Engineer: The target is a polymerase beta nucleotidyltransferase domain-containing protein from Bacteroidota.

Target sequence: MTKNNFEKEKLIRYWIDRTIENYLRLIRKKYDGIEKAYLFGSYAKGKSNQDSDIDLALIFKDLDDLERFDIQVQLMLMAAQIDSRIEPHPISINDFNSGNPFVAEIQKTGIEIKYG

Starting antibody Fv: VH: QVQLVESGGGVVQPGRSLRLSCAASGFTFSSYHMHWVRQAPGKGLEWVAVIDPEGSSSYSVDSVKGRFTISRDNSKNTLFLQMNSLRAEDTAVYYCAKLGGFYYEGGGMDVWGQGTTVTVSS VL: QSVLTQPPSVSAAPGQKVTISCSGSSSDIELTAVSWYQQLPGTAPKLLIYDDDKRPSGIPDRFSGSKSGTSTTLGITGLQTGDEADYYCGTDPFSRPGHVFGGGTKLTVL

The predicted pose of the binder on its target:
């Protein structure tokens, strides 16, 4: 018996998707300038395990470089309240459109978080 | 215009099976999480199961796990609940319900059907 | 039974205000989006409040929601005889997958 049922349920797609969406709900109450979100990394590529980070790119309409570090810290603190595997990556819309290798990988392999 | 209609309820003996259907219309069925919720006579609401928009993941309450299976056919705009090994305690009105949007919008179950009645008695 | 605790009943006269509480743990209430449902006699539930304090289109503003810590409240002002119903809170807890409803509160309008 290698895992308990609760840990298995946290790895199932329903739990991961709900966890991501609940996190987005909480951060949007604090930050109203988030335009898009992408799941990327191991979960987006189907290579995840129970210990894998849930990598989220958060695309801000206006992200001040001076505030970026503080925003990153707050996003990580809020992630810890929900699921410590969540790893948020705040990215300005300008950087997201820049074509740099990091954002290009997100655009290539990431899954946009959509709603109805 | 937006509508959910359950069917397939009836009176059955313990240990038997039933399959419930929920026909959806007036919205893009394939875009939404769908739920089954039941209500025993004179009792409150009990959540039963949920399925994601694509039908690729689902979860059910522990008391029905292994006996009930939620599924959907997006080409027919239909949600299903296969209920096996029915017990007297499964007697209830069964509702299907649509989640309004995504969890990050904080949405609740914004559209409900009228319910279909399942009675399990010997 | 239910992890969300509601009073079993409340009552008030037409035109008055009533509040219905729903309480639970931090992972069941404080960090979640709370919804409220009205179930008129013999009918399916209807969404009144979502995301703690938001109203769907068509729900009058005499229905309100609020949350403080691990407690949330549905407020109904200007009570009408047609408000006589069962009221449920609901949430998606962080502590486990799935959804949970409170035990329900019967409102009697006298």
């Amino acid at each position: 018996m290698t895992k308990n049922n609760f840990e298995k349920e946290k790895l199932i797609r329903y739990w991961i998707d709900r966890t991501i969406e609940n996190y987005l709900r909480l951060i949007r109450k604090k930050y109203d300038g988030i335009e898009k979100a992408y799941l990327f990394g191991s979960y987006a590529k189907g290579k995840s395990n129970q210990d894998s980070d849930i990598d989220l790119a958060l695309i801000f309409k206006d992200l001040d470089d001076l505030e970026r570090f503080d925003i990153q810290v707050q996003l990580m603190l809020m992630a810890a309240q929900i699921d410590s595997r969540i790893e948020p990556h705040p990215i300005s819309i300008n950087d997201f459109n820049s074509g740099n290798p990091f954002v290009a990988e997100i655009q290539k392999t990431g899954i946009e978080i959509k709603y109805g | 215009q937006v509508q959910l209609v359950e069917s397939g309820g009836g009176v059955v003996q313990p240990g038997r099976s039933l399959r419930l259907s929920c026909a959806a219309s007036g919205f893009t069925f394939s875009s939404y999480h769908m739920h089954w919720v039941r209500q025993a006579p004179g009792k409150g609401l009990e959540w039963v199961a949920v399925i994601d928009p694509e039908g690729s993941s689902s979860y059910s309450v522990d008391s029905v796990k292994g006996r009930f299976t939620i599924s959907r056919d997006n080409s027919k705009n239909t949600l299903f609940l296969q209920m096996n090994s029915l017990r007297a305690e499964d007697t209830a009105v069964y509702y299907c319900a649509k989640l309004g949007g995504f969890y990050y919008e904080g949405g609740g179950m914004d559209v409900w059907g009228q319910g279909t009645t399942v009675t399990v008695s010997s | 039974q239910s992890v969300l605790t509601q009073p079993p009943s409340v009552s008030a006269a037409p035109g008055q205000k009533v509040t219905i509480s729903c309480s639970g743990s931090s992972s069941d209430i404080e960090l979640t989006a709370v919804s409220w449902y009205q179930q008129l006699p013999g009918t399916a539930p209807k969404l009144l409040i979502y995301d703690d304090d938001k109203r769907p289109s068509g729900i009058p503003d005499r229905f309100s929601g609020s949350k403080s810590g691990t407690s949330t409240t549905l407020g109904i002002t200007g009570l009408q005889t047609g408000d006589e119903a069962d009221y449920y809170c609901g949430t998606d807890p962080f502590s486990r997958p799935g959804h949970v409803f409170g035990g329900g509160t019967k409102l009697t309008v006298l």

Analyst: All the structures and binding outcomes here are computed predictions, not measurements.

Engineer: With each chain numbered sequentially, what do heavy-chain Ser56→Leu and Phe102→Ile do?

Analyst: Predicted affinity decreases, so the starting design remains the incumbent. There, heavy-chain Ser56 in CDR-H2 only grazes target Arg13, while heavy-chain Phe102 in CDR-H3 rests against target Lys114. Isoleucine may cover the lysine's hydrocarbon stem less well than a flat ring, but the variant has no reliable pose and neither substitution is isolated.

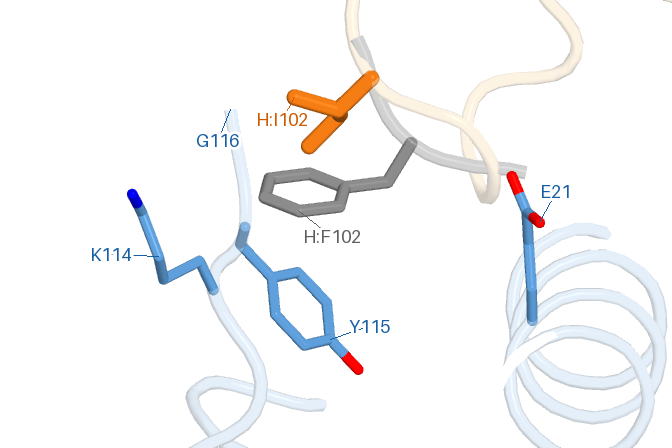
Heavy-chain Phe102→Ile is shown with the old side chain gray, the new one orange, and target Glu21, Lys114, Tyr115 and Gly116 blue. In every panel, a dashed line is a polar contact in that particular model; the description keeps to bonds found in a majority of the models.

Engineer: What about heavy-chain Tyr104→Trp with light-chain Ala33→Glu and Arg96→Ile?

Analyst: This design is predicted to be severely damaging. In the incumbent, heavy-chain Tyr104 lies against target Glu21, Leu24, Arg25 and Tyr115. Light-chain Ala33 touches target Arg25, and light-chain Arg96 makes a backbone hydrogen bond to target Arg18. Two larger side chains could crowd target Arg25, though the variant cannot be placed confidently enough to tell.

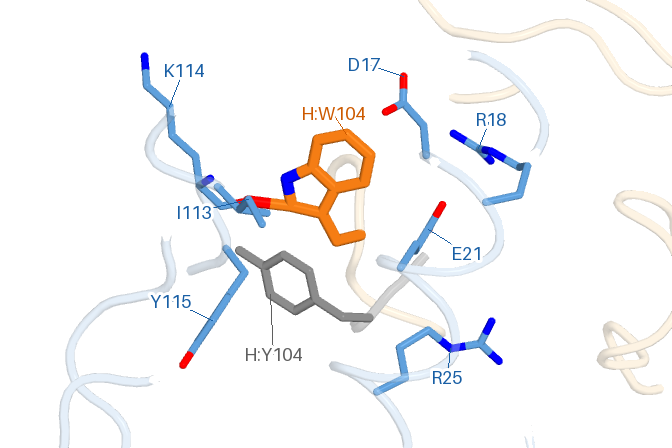
Heavy-chain Tyr104→Trp appears with nearby target residues, including Glu21, Arg25 and Tyr115.

Engineer: How does heavy-chain Gly106→Asp fare with light-chain Pro97→Ile?

Analyst: Predicted affinity decreases sharply. Heavy-chain Gly106 just brushes target Arg25, and light-chain Pro97 in CDR-L3 sits against target Tyr14 and Trp15. No dependable pose emerges once they are replaced. Glycine permits unusual backbone angles and proline restricts them, so altered loop shape is one possible cause.

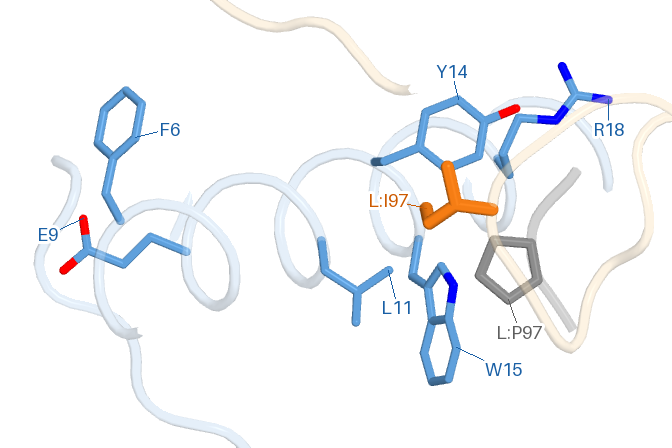
Light-chain Pro97→Ile is drawn with target residues including Tyr14, Trp15 and Arg18.

Engineer: And light-chain Thr32→Asp alone?

Analyst: That substitution is predicted to be damaging. This CDR-L1 threonine makes a backbone hydrogen bond to target Arg25. An aspartate near arginine sounds attractive, but a salt bridge needs suitable geometry as well as opposite charges. The new pose is uncertain, so the contacts leave the loss unexplained.

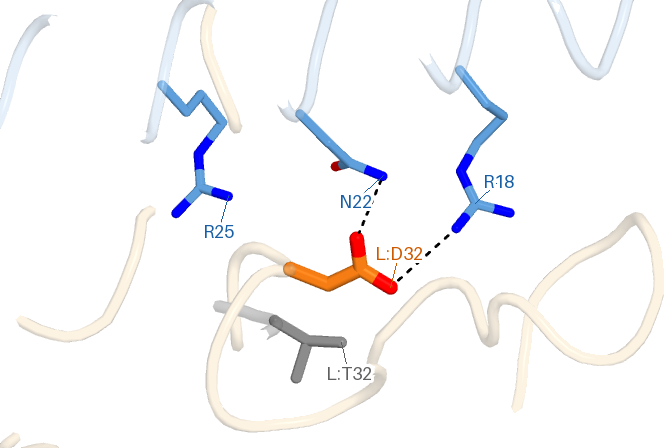
Light-chain Thr32→Asp is shown with target Arg18, Asn22 and Arg25.

Engineer: Suppose heavy-chain Ser57→Val comes with light-chain Thr32→Asp and Gly98→Tyr?

Analyst: Predicted affinity decreases, and the binding arrangement is unresolved. In the incumbent, heavy-chain Ser57 touches target Arg13 and Tyr14, and light-chain Gly98 has a backbone hydrogen bond to target Arg18. Tyrosine may not fit in the glycine's place, but the aspartate is already unfavorable alone and could account for the result.

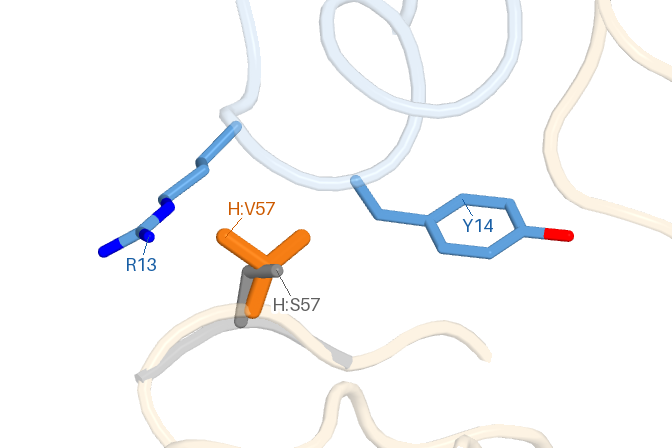
Heavy-chain Ser57→Val is overlaid on the incumbent's pose beside target Arg13 and Tyr14.

Engineer: What happens with heavy-chain Glu54→Thr and Phe102→Ile?

Analyst: The pair is predicted to be damaging. Heavy-chain Glu54 has no consistent target contact, whereas heavy-chain Phe102 meets target Lys114. Both designs carrying this isoleucine lack a trustworthy pose, which casts suspicion on losing the ring without isolating it.

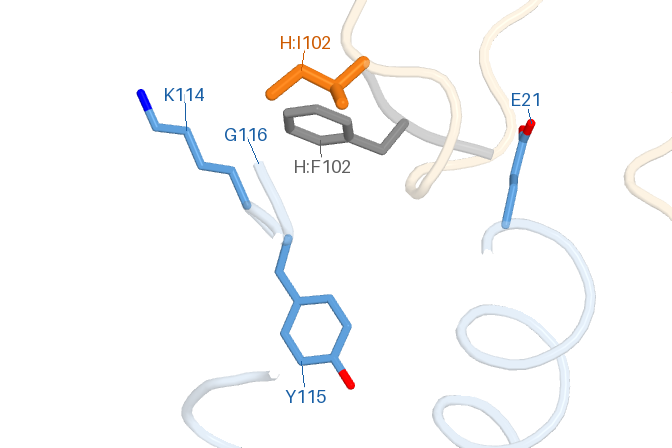
Heavy-chain Phe102→Ile appears with target Glu21, Lys114, Tyr115 and Gly116.

Engineer: How about heavy-chain Tyr103→Asn and Tyr104→Gly, plus light-chain Arg96→Gly?

Analyst: Together they decrease predicted affinity. Heavy-chain Tyr103 lies against target Arg18 and Glu21, with a backbone hydrogen bond to the latter, and heavy-chain Tyr104 extends that coverage along the helix. Light-chain Arg96 bonds to target Arg18 through the backbone. Removing two rings and adding two glycines plausibly costs packing and loosens the loops, although there is no firm pose to support this.

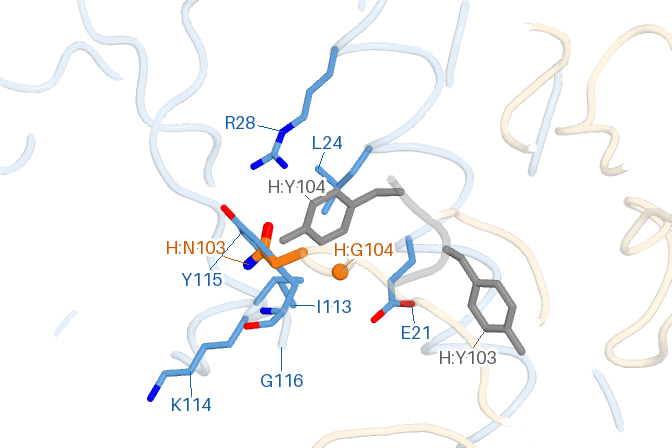
Heavy-chain Tyr103→Asn and Tyr104→Gly are overlaid on the incumbent's pose near target Glu21, Leu24 and Tyr115.

Engineer: And heavy-chain Tyr32→Trp with Tyr103→Gln?

Analyst: This design is predicted to be damaging. Heavy-chain Tyr32 in CDR-H1 makes no stable target contact, so the more direct suspect is losing the heavy-chain Tyr103 ring beside target Arg18 and Glu21. That remains an inference, since the substitutions come together and the variant's placement is unclear.

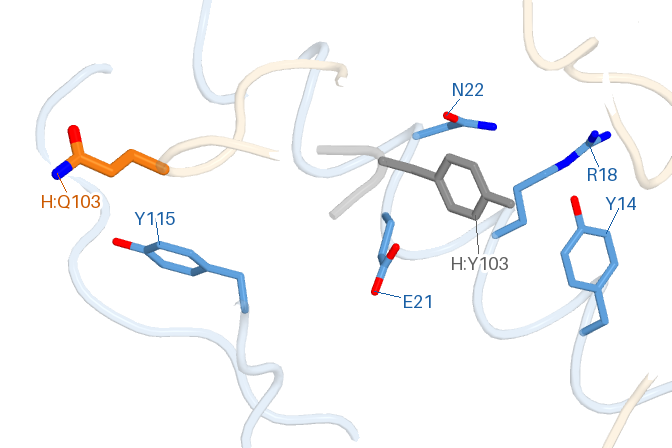
Heavy-chain Tyr103→Gln is superimposed on the incumbent's pose near target Arg18, Glu21 and Asn22.

Engineer: What follows from heavy-chain Tyr32→Leu and light-chain Gly98→Leu?

Analyst: There is a large decrease in predicted affinity. Of the original residues, only light-chain Gly98 engages the target steadily, through its backbone hydrogen bond to Arg18. Leucine might crowd or bend that part of CDR-L3. With no convincing pose, an indirect effect of the heavy-chain substitution is also possible.

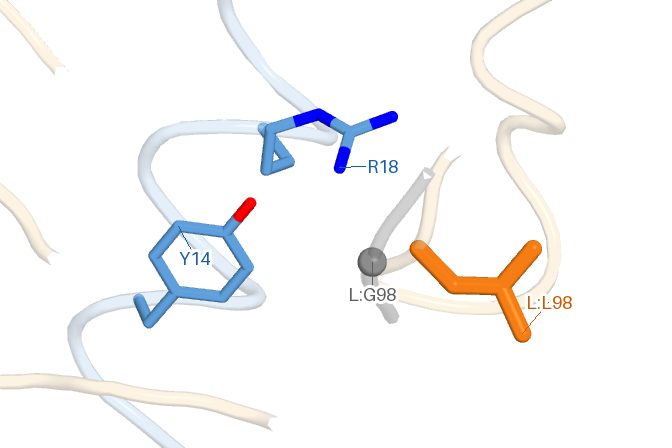
Light-chain Gly98→Leu is drawn beside target Tyr14 and Arg18.

Engineer: What does heavy-chain Tyr104→Thr do alone?

Analyst: It is predicted to be advantageous, and this design becomes the incumbent. The tyrosine contacts target Glu21, Leu24, Arg25 and Tyr115, whereas threonine touches target Lys114 in a shifted pose. Heavy-chain His33 now meets target Tyr14, and heavy-chain Tyr103 reaches target Ile113. In exchange, heavy-chain Ser57 and Tyr59 leave target Arg13 and Tyr14, respectively, and light-chain Asp51 loses its salt bridge to target Lys29. The benefit may come from how the whole antibody resettles, more than from threonine's own contact.

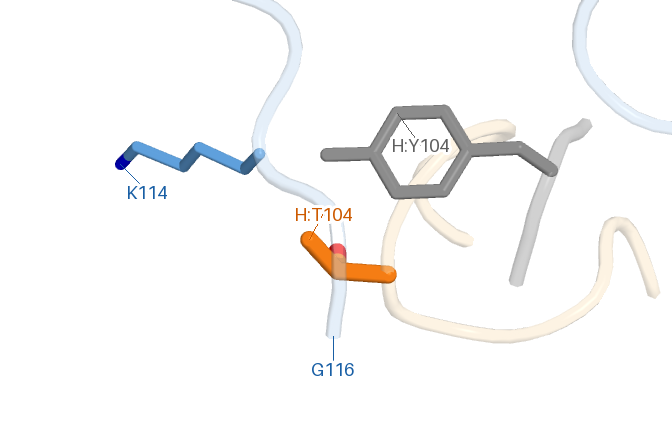
Heavy-chain Tyr104→Thr is shown near target Lys114 and Gly116, with the old binder laid onto the new pose.

Engineer: From there, what about heavy-chain Thr104→Tyr with light-chain Leu31→Val and Phe94→Leu?

Analyst: Predicted affinity increases, and all three enter the incumbent. The restored tyrosine gives up threonine's contact with target Lys114 and lies against target Asp17, Ile20 and Ile113, a different site from its original one. Light-chain Val31 keeps target Ile82 but loses Gln81, while light-chain Leu94 keeps target Ile82 but loses Asn22. Aliphatic side chains should suit that hydrophobic isoleucine, but no single substitution can take the credit.

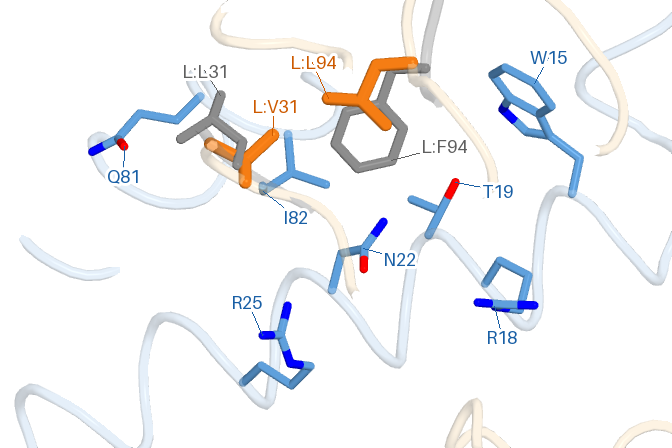
Light-chain Phe94→Leu and Leu31→Val appear with target residues including Asn22, Gln81 and Ile82.

Engineer: How do heavy-chain Tyr104→Leu and light-chain Val31→Leu compare?

Analyst: The pair is predicted to be advantageous and is carried forward. Heavy-chain Leu104 rests on target Tyr115, replacing the tyrosine's contacts with target Asp17, Ile20 and Ile113. The longer light-chain Leu31 again spans target Gln81 and Ile82. In this new incumbent, heavy-chain Tyr103 covers target Ile20 and Ile113, so a smaller neighbor may give it room, though either substitution could drive the gain.

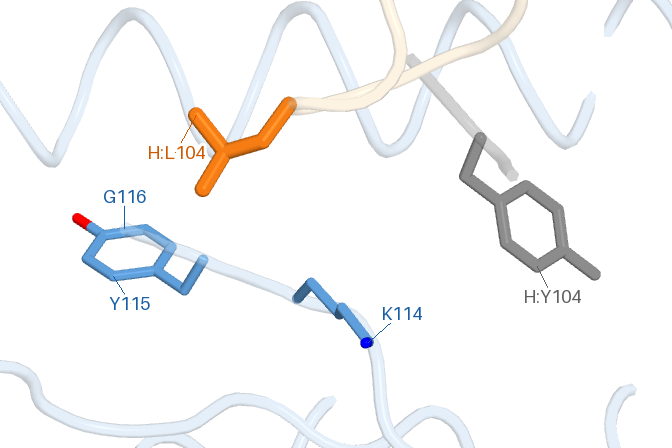
Heavy-chain Tyr104→Leu is shown with target Lys114, Tyr115 and Gly116, with the old binder superimposed on the new pose.

Engineer: What about heavy-chain His33→Ala with light-chain Asp52→Ser and Leu94→Phe?

Analyst: Predicted affinity decreases steeply, so the incumbent stays. Its heavy-chain His33 touches target Arg13 and Tyr14 and hydrogen-bonds to target Asp17. Light-chain Asp52 in CDR-L2 forms a salt bridge with target Arg25, and light-chain Leu94 contacts target Ile82. Alanine cannot supply that side-chain hydrogen bond, and serine lacks the charge. Both losses may matter, but the variant yields no reliable pose.

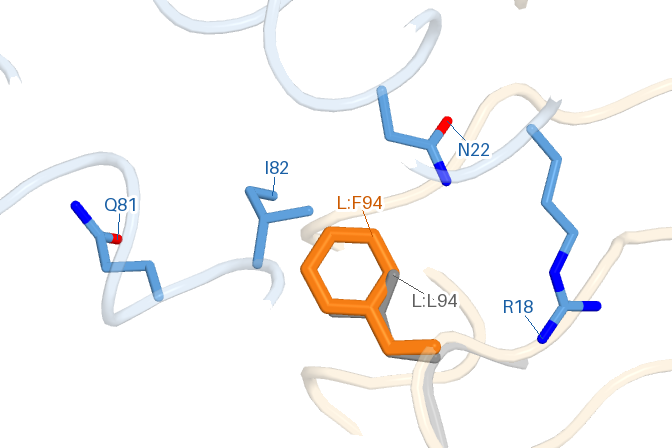
Light-chain Leu94→Phe is overlaid on the incumbent's pose with target Arg18, Asn22, Gln81 and Ile82.

Engineer: And heavy-chain Pro53→Arg and Phe102→Tyr with light-chain Thr32→Gly?

Analyst: That combination is predicted to be strongly damaging. Heavy-chain Pro53 has no persistent contact, while arginine there forms a salt bridge with target Asp17 but approaches the positive target Arg13. The incumbent's heavy-chain Phe102 covers target Tyr14, Asp17, Arg18 and Glu21, and tyrosine retains only the acidic partners. Light-chain Gly32 preserves the backbone hydrogen bond to target Arg25. Heavy-chain His33 and Ser57 lose interactions with target Arg13, and the serine picks up target Lys10. Charge repulsion and reduced ring packing may both contribute.

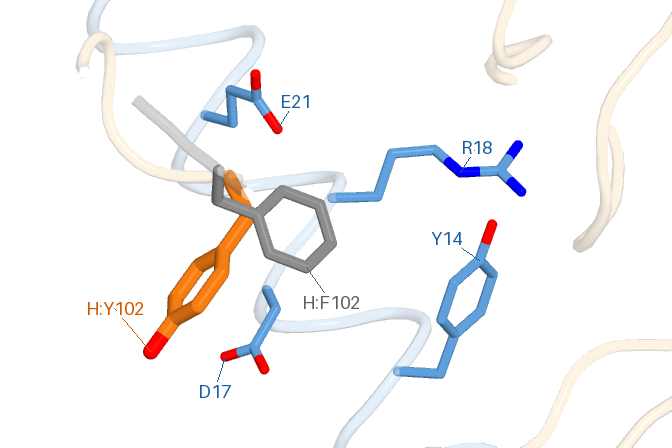
Heavy-chain Phe102→Tyr is drawn with target Tyr14, Asp17, Arg18 and Glu21.

Engineer: What comes of heavy-chain Phe102→Arg and Tyr103→Arg with light-chain Asp92→Glu?

Analyst: Predicted affinity decreases, and the pose shifts. Heavy-chain Arg102 keeps none of the phenylalanine's contacts. Heavy-chain Tyr103 hydrogen-bonds to the backbone of target Asp17 and covers target Ile20, Glu21, Leu24 and Ile113; arginine instead forms a salt bridge with that aspartate, close to the like-charged target Arg13. Light-chain Glu92 retains the hydrogen bond to target Tyr14 and adds a salt bridge with target Arg18. The new charge pairs apparently fail to repay the lost aromatic packing.

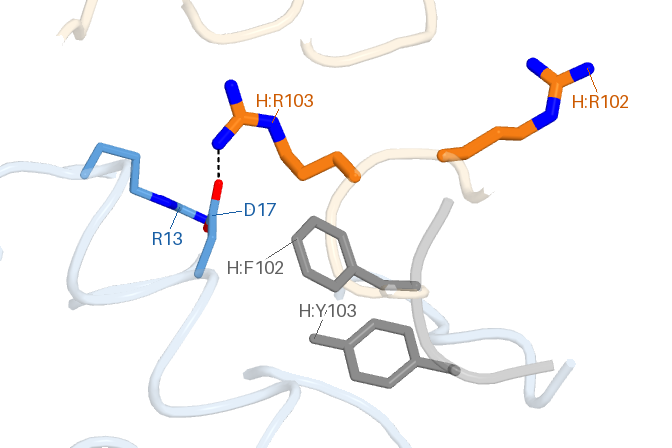
Heavy-chain Phe102→Arg and Tyr103→Arg appear with target Arg13 and Asp17, with the old binder laid onto the new pose.

Engineer: How does light-chain Asp92→Gln fare alone?

Analyst: It is predicted to be highly damaging. The aspartate lies against target Tyr14 and Arg18 and hydrogen-bonds to the tyrosine, while glutamine makes only a backbone hydrogen bond to the arginine. Heavy-chain His33 also loses target Arg13 and Asp17, and heavy-chain His35 loses target Tyr14, although contacts appear at target Leu11 and Asn22. A short carboxylate here seems to help seat both chains on the helix.

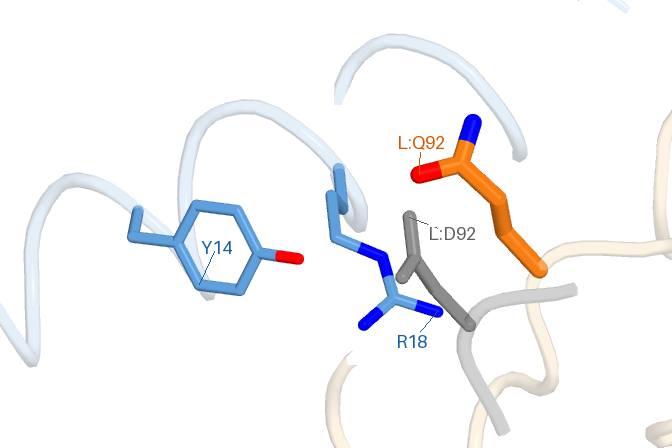
Light-chain Asp92→Gln is shown beside target Tyr14 and Arg18.

Engineer: And light-chain Asp92→Tyr?

Analyst: Predicted affinity decreases greatly. The ring rests against target Arg18, but the hydrogen bond to target Tyr14 disappears. The pose moves, and heavy-chain His33 loses target Arg13, Tyr14 and Asp17, while light-chain Asp52 gains a salt bridge with target Lys29. Both neutral replacements lose the hydrogen bond that glutamate keeps, suggesting that the acidic group matters.

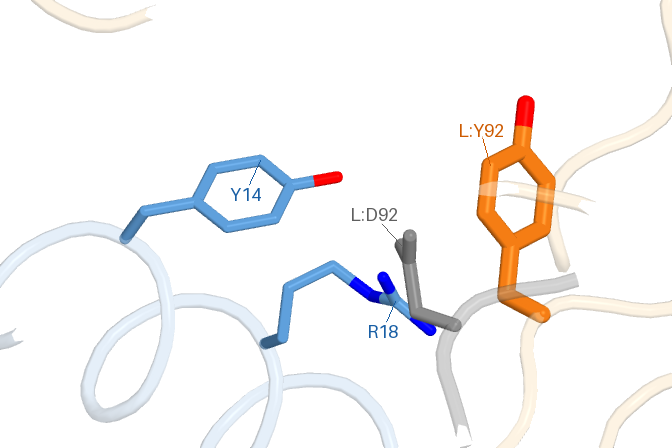
Light-chain Asp92→Tyr is drawn with target Tyr14 and Arg18.

Engineer: Which design is best overall?

Analyst: It is the incumbent that differs from the start by heavy-chain Tyr104→Leu and light-chain Phe94→Leu. Its predicted affinity is far higher than the starting design's, and its interface is modelled with moderate confidence.

Final sequence: VH: QVQLVESGGGVVQPGRSLRLSCAASGFTFSSYHMHWVRQAPGKGLEWVAVIDPEGSSSYSVDSVKGRFTISRDNSKNTLFLQMNSLRAEDTAVYYCAKLGGFYLEGGGMDVWGQGTTVTVSS VL: QSVLTQPPSVSAAPGQKVTISCSGSSSDIELTAVSWYQQLPGTAPKLLIYDDDKRPSGIPDRFSGSKSGTSTTLGITGLQTGDEADYYCGTDPLSRPGHVFGGGTKLTVL

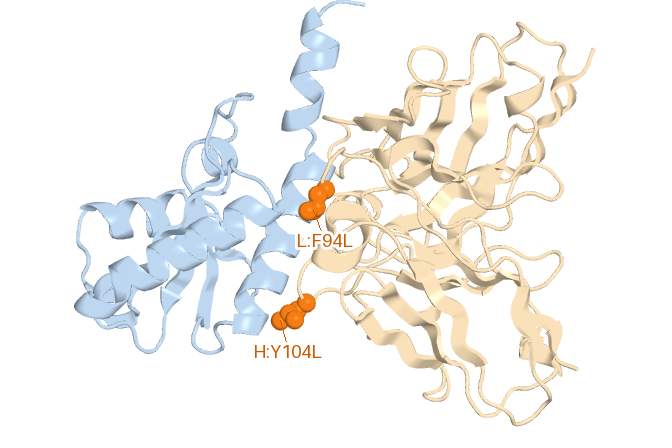
The final complex shows the target in pale blue and the binder in pale orange, with heavy-chain Leu104 and light-chain Leu94 as orange spheres.

Engineer: What does this target want from a binder?

Analyst: The predictions favor aromatic packing and well-placed polar groups along the target helix that carries Tyr14, Asp17, Arg18, Glu21 and Arg25. Heavy-chain Phe102 and Tyr103 supply the rings, and heavy-chain His33 hydrogen-bonds to target Asp17. The clearest single preference is for acidic light-chain Asp92 beside target Tyr14 and Arg18. Light-chain Pro93, Arg96, Pro97 and Gly98 hold that arginine through backbone hydrogen bonds, while light-chain Asp51 and Asp52 pair with target Arg25.

At the edges, the favored design places heavy-chain Leu104 on target Tyr115 and light-chain Leu31 and Leu94 on target Ile82, though none of these leucines is assessed alone. The predictions argue against glutamine or tyrosine at light-chain 92 and, in the starting design, aspartate at light-chain 32. Less directly, the combined substitutions warn against adding bulk at light-chain Gly98, replacing the rings at heavy-chain 102 and 103, or bringing positive charge near target Arg13.